Designing a nanobody against the ferric uptake regulation protein

A valine, hydrophobic among the charged side chains of a surface helix, marks this site on the bacterial ferric uptake regulation protein, which controls iron-responsive genes.

Target sequence: MDYHQQLIENGLSATSSRVAIYKFVHEHNTGITAEEIYVLSQKKNLKISLATTYRVLAEFENRKLVKRAVLGKSNRGIYTPASNKINLNIINTKTGKSLPYDYDEKIEELLENLLKNIDEEVLNIEVNLYK

Starting nanobody: QVQLQESGGGLVQAGGSLRLSCAASGRTFSIYFMGWFRQAPGKEREFVAAVGPSVEITYNADSVKGRFTISRDNAKNTVSLQMNSLKPEDTAVYYCAALVGDPFLGGFEQYWGQGTQVTVSS

In silico complex, binder last:
Amino acid sequence: MDYHQQLIENGLSATSSRVAIYKFVHEHNTGITAEEIYVLSQKKNLKISLATTYRVLAEFENRKLVKRAVLGKSNRGIYTPASNKINLNIINTKTGKSLPYDYDEKIEELLENLLKNIDEEVLNIEVNLYK
Amino acid sequence: QVQLQESGGGLVQAGGSLRLSCAASGRTFSIYFMGWFRQAPGKEREFVAAVGPSVEITYNADSVKGRFTISRDNAKNTVSLQMNSLKPEDTAVYYCAALVGDPFLGGFEQYWGQGTQVTVSS
């Protein structure tokens, strides 16, 4: 996976901070919060501030490189890679963790059949189940 | 506004143990990521450990893995750091931190305590 090239192709310079944050989102593709990215960066001795983490994630969301779901009352965001075309996740509102619902072909077919009943071009489907 | 106050620092012999505590006041404690950082003389502040809103999800720096255990008590608004098998390299000022984000408003806050000194003699 060439994250450096992907950032350049989407109009962003591939700074070390951007590459690292983008990589963290992809390595935790079931969902990750800005605070978790910050803590992981500190654990790896990367000098990325919390402010930079939020700014970069906002840049990525604006360029559709990542997707953001809101965690219940906290209004915190959980981020996933934008490359997923159909996302079905169970989000634990107490922990902020997101677990992908199994890659069940029957569920995928159900969602694809839903798209056939929608007379529009649908670029992405996100289903977030909050527990 | 979040205010943080550390306690439990002191002088201890190598191989010994200390328990640091951090009392939080202000906004709802239970939704914060809480952590401990430390700063030795002449060095930059470094990450030690963190615990998320769920008390079961913790993170530790590699240098303290297996020796330090972070925990939180949401009923008492405290976060603690149990430090075992202390080494002279652990000598530092230890800071409690709270991480609060508000991405809807485009802001974030990072709150720090005053710090507590831990000195490990050989």

Numbering is sequential along each chain, not by an antibody scheme. The valine is target Val39, initially covered by binder Phe33, Phe47, Ala50 and Tyr59, while the binder's CDR3 loop reaches target Glu35, Tyr38, Leu50 and Tyr54. All structures and outcomes here are computed, and none has been checked by experiment. Each step mutates the best design so far, called the template, and is compared with it.

Step 1. Phe33→Asp replaces a CDR1 ring that rests against target Glu35, Glu36 and Val39. The mutation is expected to reduce affinity and is dropped. No reliable pose emerges, but losing the ring probably costs packing, and a carboxylate is a poor neighbour for two glutamates.

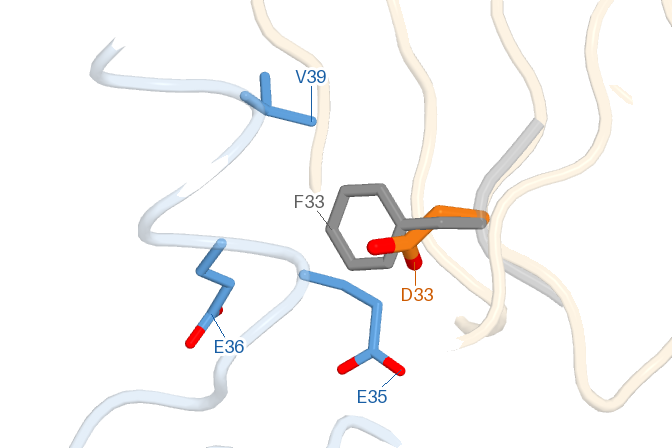
Phe33→Asp is overlaid on the earlier pose, with the old side chain gray, the new one orange, and target Glu35, Glu36 and Val39 blue. Each close-up shows one of several predicted models, with close polar atoms joined by dashes; the text goes by what most predictions agree on, which may be fewer bonds.

Step 2. Ala50→Pro alters a small CDR2 residue touching target Val39. By the model, this variant is less likely to bind, so the template stands. Its placement is uncertain; proline may crowd the valine or distort the binder's backbone.

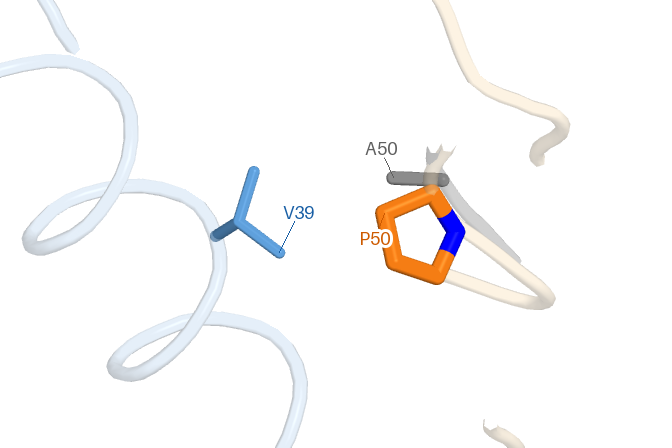
Ala50→Pro is shown beside target Val39.

Step 3. Pro103→Ala and Gly106→Asp come together in CDR3, where the proline grazes target Arg68 and Asn75 and the glycine has no lasting contact. The pair is predicted to stabilize the complex and enters the template. Ala103 makes backbone hydrogen bonds to target Arg68 and Asn75, and both it and binder Phe104 now meet target Val70. Asp106 finds no steady partner. Replacing proline frees a backbone NH, a plausible advantage, though neither mutation is tested alone.

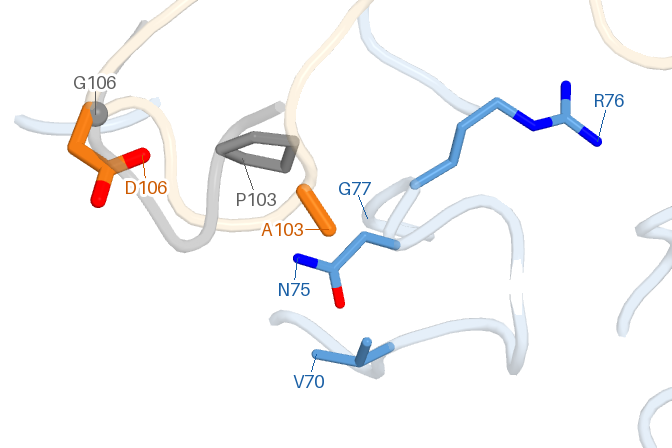
Pro103→Ala and Gly106→Asp appear with target Val70, Asn75, Arg76 and Gly77.

Step 4. Leu99→Tyr changes a CDR3 side chain lying against target Glu35 and Tyr38. It is expected to reduce affinity sharply and is discarded. The model cannot settle on a pose, perhaps because the longer, rigid ring does not fit the leucine's space.

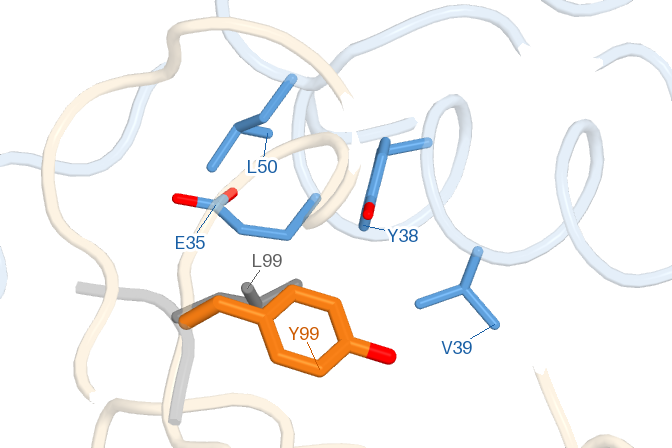
Leu99→Tyr is drawn among target Glu35, Tyr38, Val39 and Leu50.

Step 5. Phe33→Ala trims the ring covering target Glu35, Glu36 and Val39 to a methyl group. The complex is predicted to be greatly destabilized, and Phe33 stays. There is no dependable pose, but since alanine adds no charge, lost packing seems sufficient to do harm here.

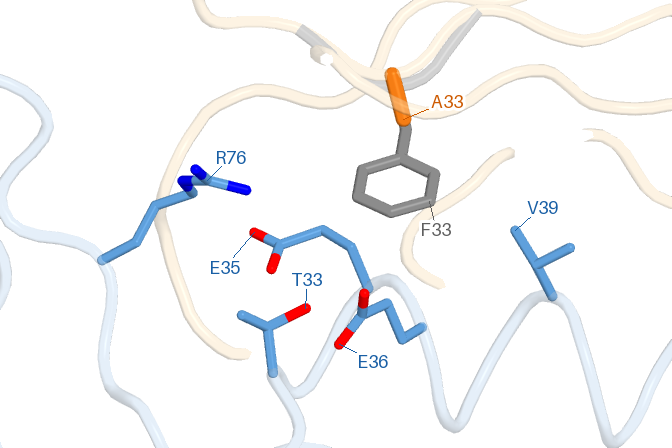
Phe33→Ala is shown with target Thr33, Glu35, Glu36, Val39 and Arg76.

Step 6. Ile31→Trp enlarges a CDR1 residue touching target Ser74. Predicted affinity is essentially unchanged, and the template keeps isoleucine. Tryptophan contacts target Lys73 and Ser74, with a backbone hydrogen bond to Arg76. These extra contacts bring no evident benefit, possibly because a polar loop offers little hydrophobic burial.

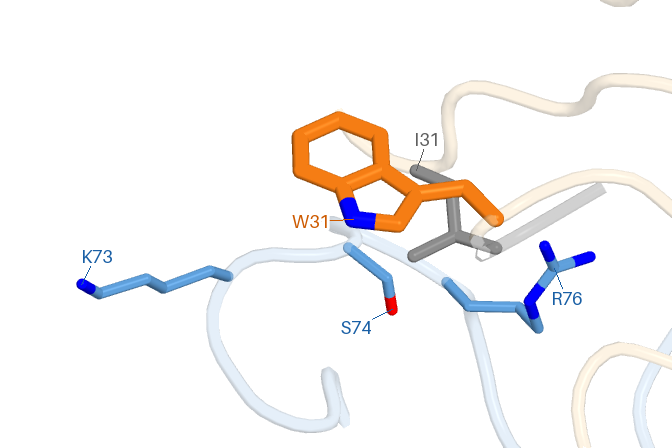
Ile31→Trp appears beside target Lys73, Ser74 and Arg76.

Step 7. Phe104→Trp expands the CDR3 ring that leans on target Val70 and Asn75. The model finds binding about equally likely, so the mutation is not kept. Tryptophan hydrogen-bonds to Asn75 but gives up Val70, and the two changes may cancel.

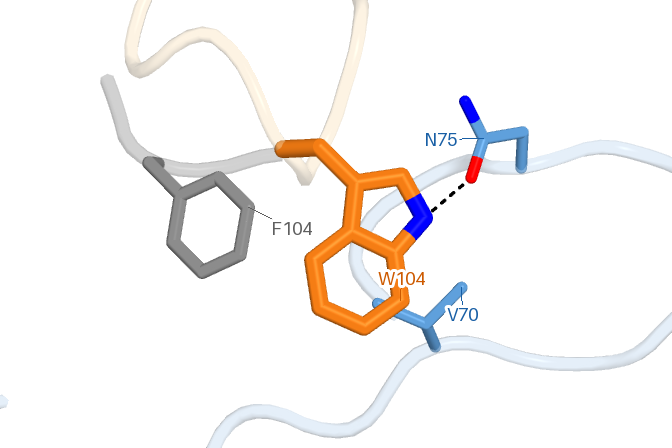
Phe104→Trp is drawn with target Val70 and Asn75.

Step 8. Leu105→Arg puts a charge at a CDR3 position with no persistent target contact. Expected affinity stays about level, and the template is unchanged. Arginine also finds no partner, which probably explains the tolerance, although binder Phe104 loses touch with target Val70.

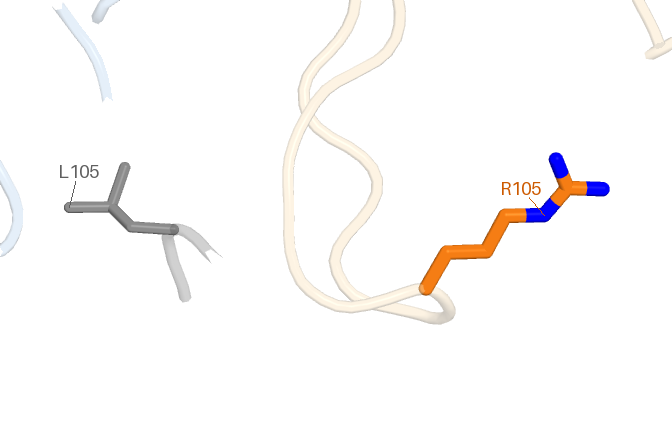
Leu105→Arg is shown with no target residue near enough to draw.

Step 9. Asp102→Gly removes a CDR3 side chain that only brushes target Asn75. This is predicted to destabilize the complex, so aspartate remains. The variant has no trustworthy pose, and so light a contact hardly explains the loss; aspartate may help hold the loop's shape.

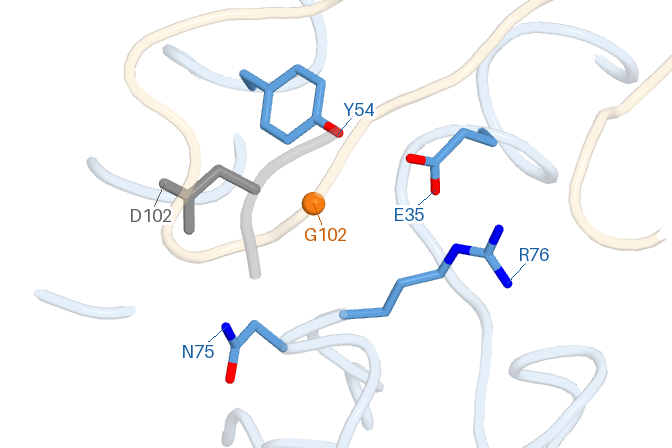
Asp102→Gly appears with target Glu35, Tyr54, Asn75 and Arg76.

Step 10. Phe33→Ile and Asp102→Ala replace both the ring on target Glu35, Glu36 and Val39 and the residue skimming target Asn75. By the model, binding is far less likely, and both are dropped. The pose is unresolved and the blame cannot be divided, though earlier steps suggest that both original side chains matter.

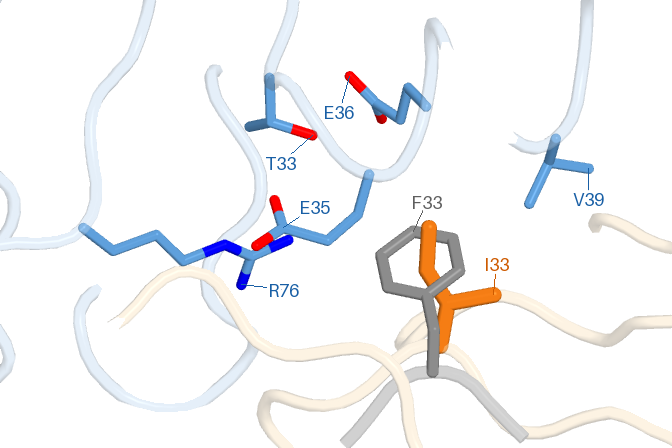
Phe33→Ile is shown among target Thr33, Glu35, Glu36, Val39 and Arg76.

Step 11. Tyr59→Ala removes a CDR2 ring lying across target Val39 and Leu40. A large reduction in affinity is expected, and the template retains tyrosine. No convincing pose results; alanine is presumably too short to cover this hydrophobic pair.

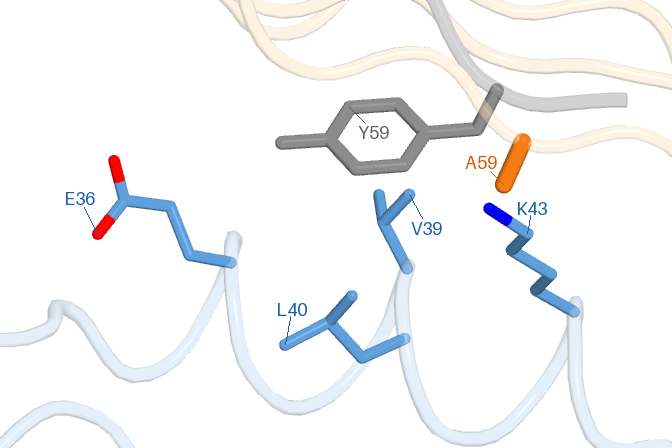
Tyr59→Ala is drawn with target Glu36, Val39, Leu40 and Lys43.

Step 12. Leu105→Gln puts a neutral amide where leucine has no steady target partner. The predicted stability of the complex hardly changes, and leucine stays. Glutamine likewise makes no lasting contact, while binder Phe37 leaves target Tyr38. Position 105 appears to contribute little to the interface.

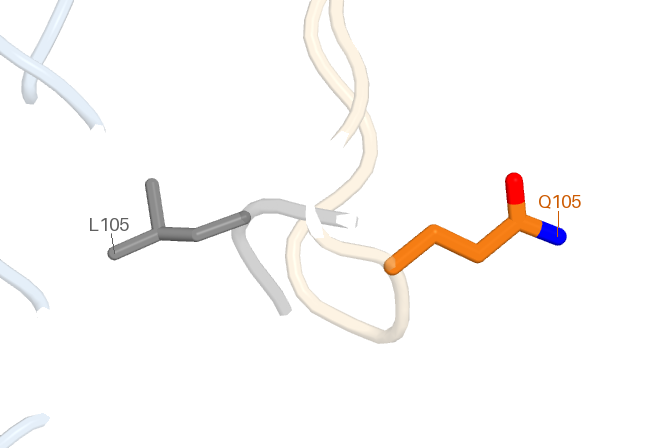
Leu105→Gln appears without any target residue in drawing range.

Step 13. Gly101→Thr adds a side chain to a CDR3 residue that has a backbone hydrogen bond to target Glu35. The mutation is expected to enhance affinity and joins the template. Threonine keeps that bond, adds another to Glu35, and packs against Glu35 and target Tyr54, probably filling a small gap while satisfying the carboxylate. Elsewhere, binder Phe37 meets target Gln42, and binder Arg45 and Gly107 gain backbone hydrogen bonds to target Lys47 and Tyr54, respectively. Binder Ile31 loses target Ser74, and binder Phe33 loses target Val39.

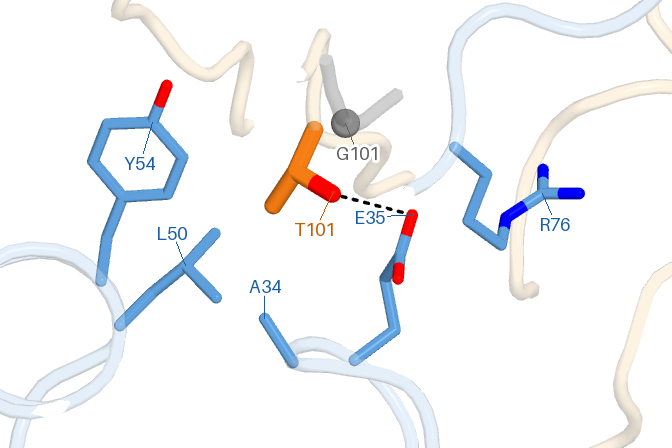
Gly101→Thr is shown amid target Ala34, Glu35, Leu50, Tyr54 and Arg76.

Step 14. Pro53→Gln changes a CDR2 residue in faint contact with target Arg76, while Thr101→Trp replaces the threonine against target Glu35 and Tyr54. Together they are predicted to destabilize the complex severely and are discarded. The binder cannot be placed with confidence. Tryptophan may overfill the threonine's niche, but the change at 53 could also contribute.

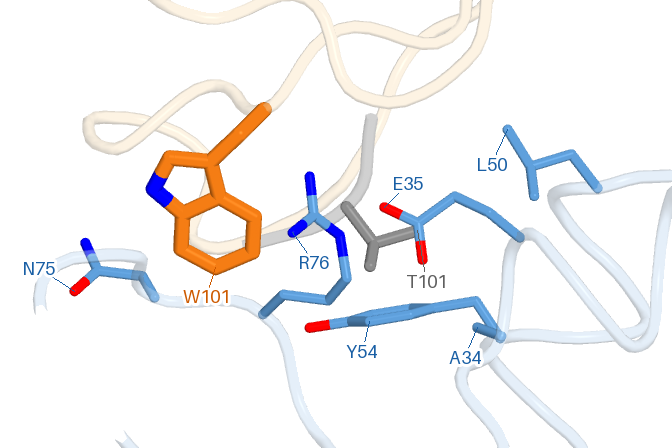
Thr101→Trp is drawn with target Ala34, Glu35, Leu50, Tyr54, Asn75 and Arg76.

Step 15. Phe104→Ile exchanges the ring on target Val70 and Asn75 for a branched aliphatic group. The variant is more likely to bind, by the model, and becomes the template. Isoleucine keeps both partners, binder Ile57 gains contact with target Lys97, and binder Asp106 hydrogen-bonds to target Tyr54. The compact side chain may let the loop seat better than either aromatic ring does.

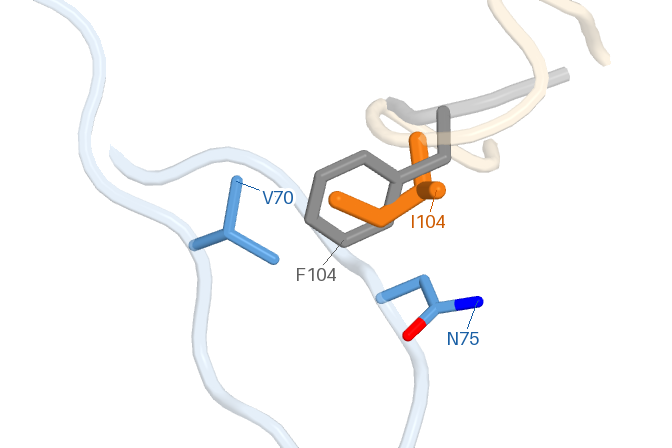
Phe104→Ile appears beside target Val70 and Asn75.

Step 16. Asp102→His and Gly107→Leu alter two CDR3 residues with backbone hydrogen bonds to target Tyr54; the aspartate also packs against and hydrogen-bonds to target Asn75. The pair is expected to reduce affinity greatly and is not kept. The binder shifts, leaving His102 without a steady partner and Leu107 against Tyr54. Binder Tyr32, Phe33 and Asp106 gain contacts with target Glu35, Val39 and Asn75, respectively, while binder Ile31, Phe37 and Ala50 lose theirs with target Arg76, Tyr38 and Val39. Lost loop hydrogen bonds are a likely cause, though neither mutation is isolated.

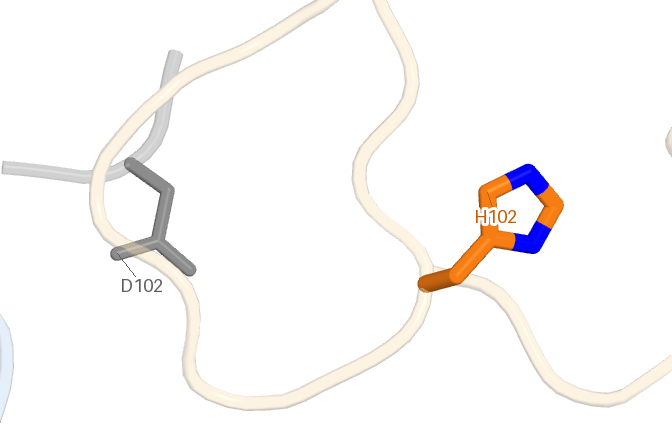
Asp102→His is shown with no target residue close enough to include.

The best design is the template from step 15, carrying Gly101→Thr, Pro103→Ala, Phe104→Ile and Gly106→Asp. By the model it is far more likely to bind than the starting nanobody, although confidence in its interface is moderate.

Final sequence: QVQLQESGGGLVQAGGSLRLSCAASGRTFSIYFMGWFRQAPGKEREFVAAVGPSVEITYNADSVKGRFTISRDNAKNTVSLQMNSLKPEDTAVYYCAALVTDAILDGFEQYWGQGTQVTVSS

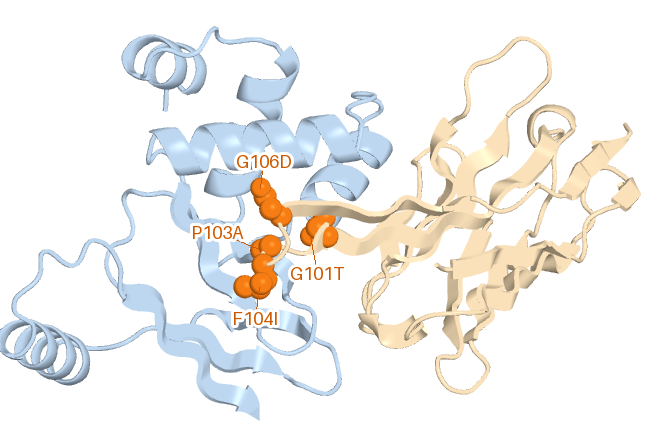
The whole final complex shows the target in pale blue and the binder in pale orange, with mutated side chains as orange spheres.

On the target helix bearing Glu35, Tyr38, Val39 and Leu40, the predictions favor aromatic rings at binder positions 33 and 59, a small alanine at 50 and leucine at 99. Framework Phe47 and Asp62 add packing and a salt bridge at target Lys43, though neither is varied. Toward target Glu35, Tyr54, Val70 and Asn75, the predictions favor a closely fitted CDR3, with a small hydrogen-bonding threonine at 101, aspartate at 102, a compact hydrophobe at 104, and Ala103 with Asp106, supported only as a pair. Positions 31 and 105 accept the replacements tried without predicted gain. The changes to avoid, by the model, are removing the rings at 33 or 59, placing proline at 50 or tyrosine at 99, and giving up Asp102. Bulky residues at 101 and 107 are also suspect, though that evidence comes only from paired mutations.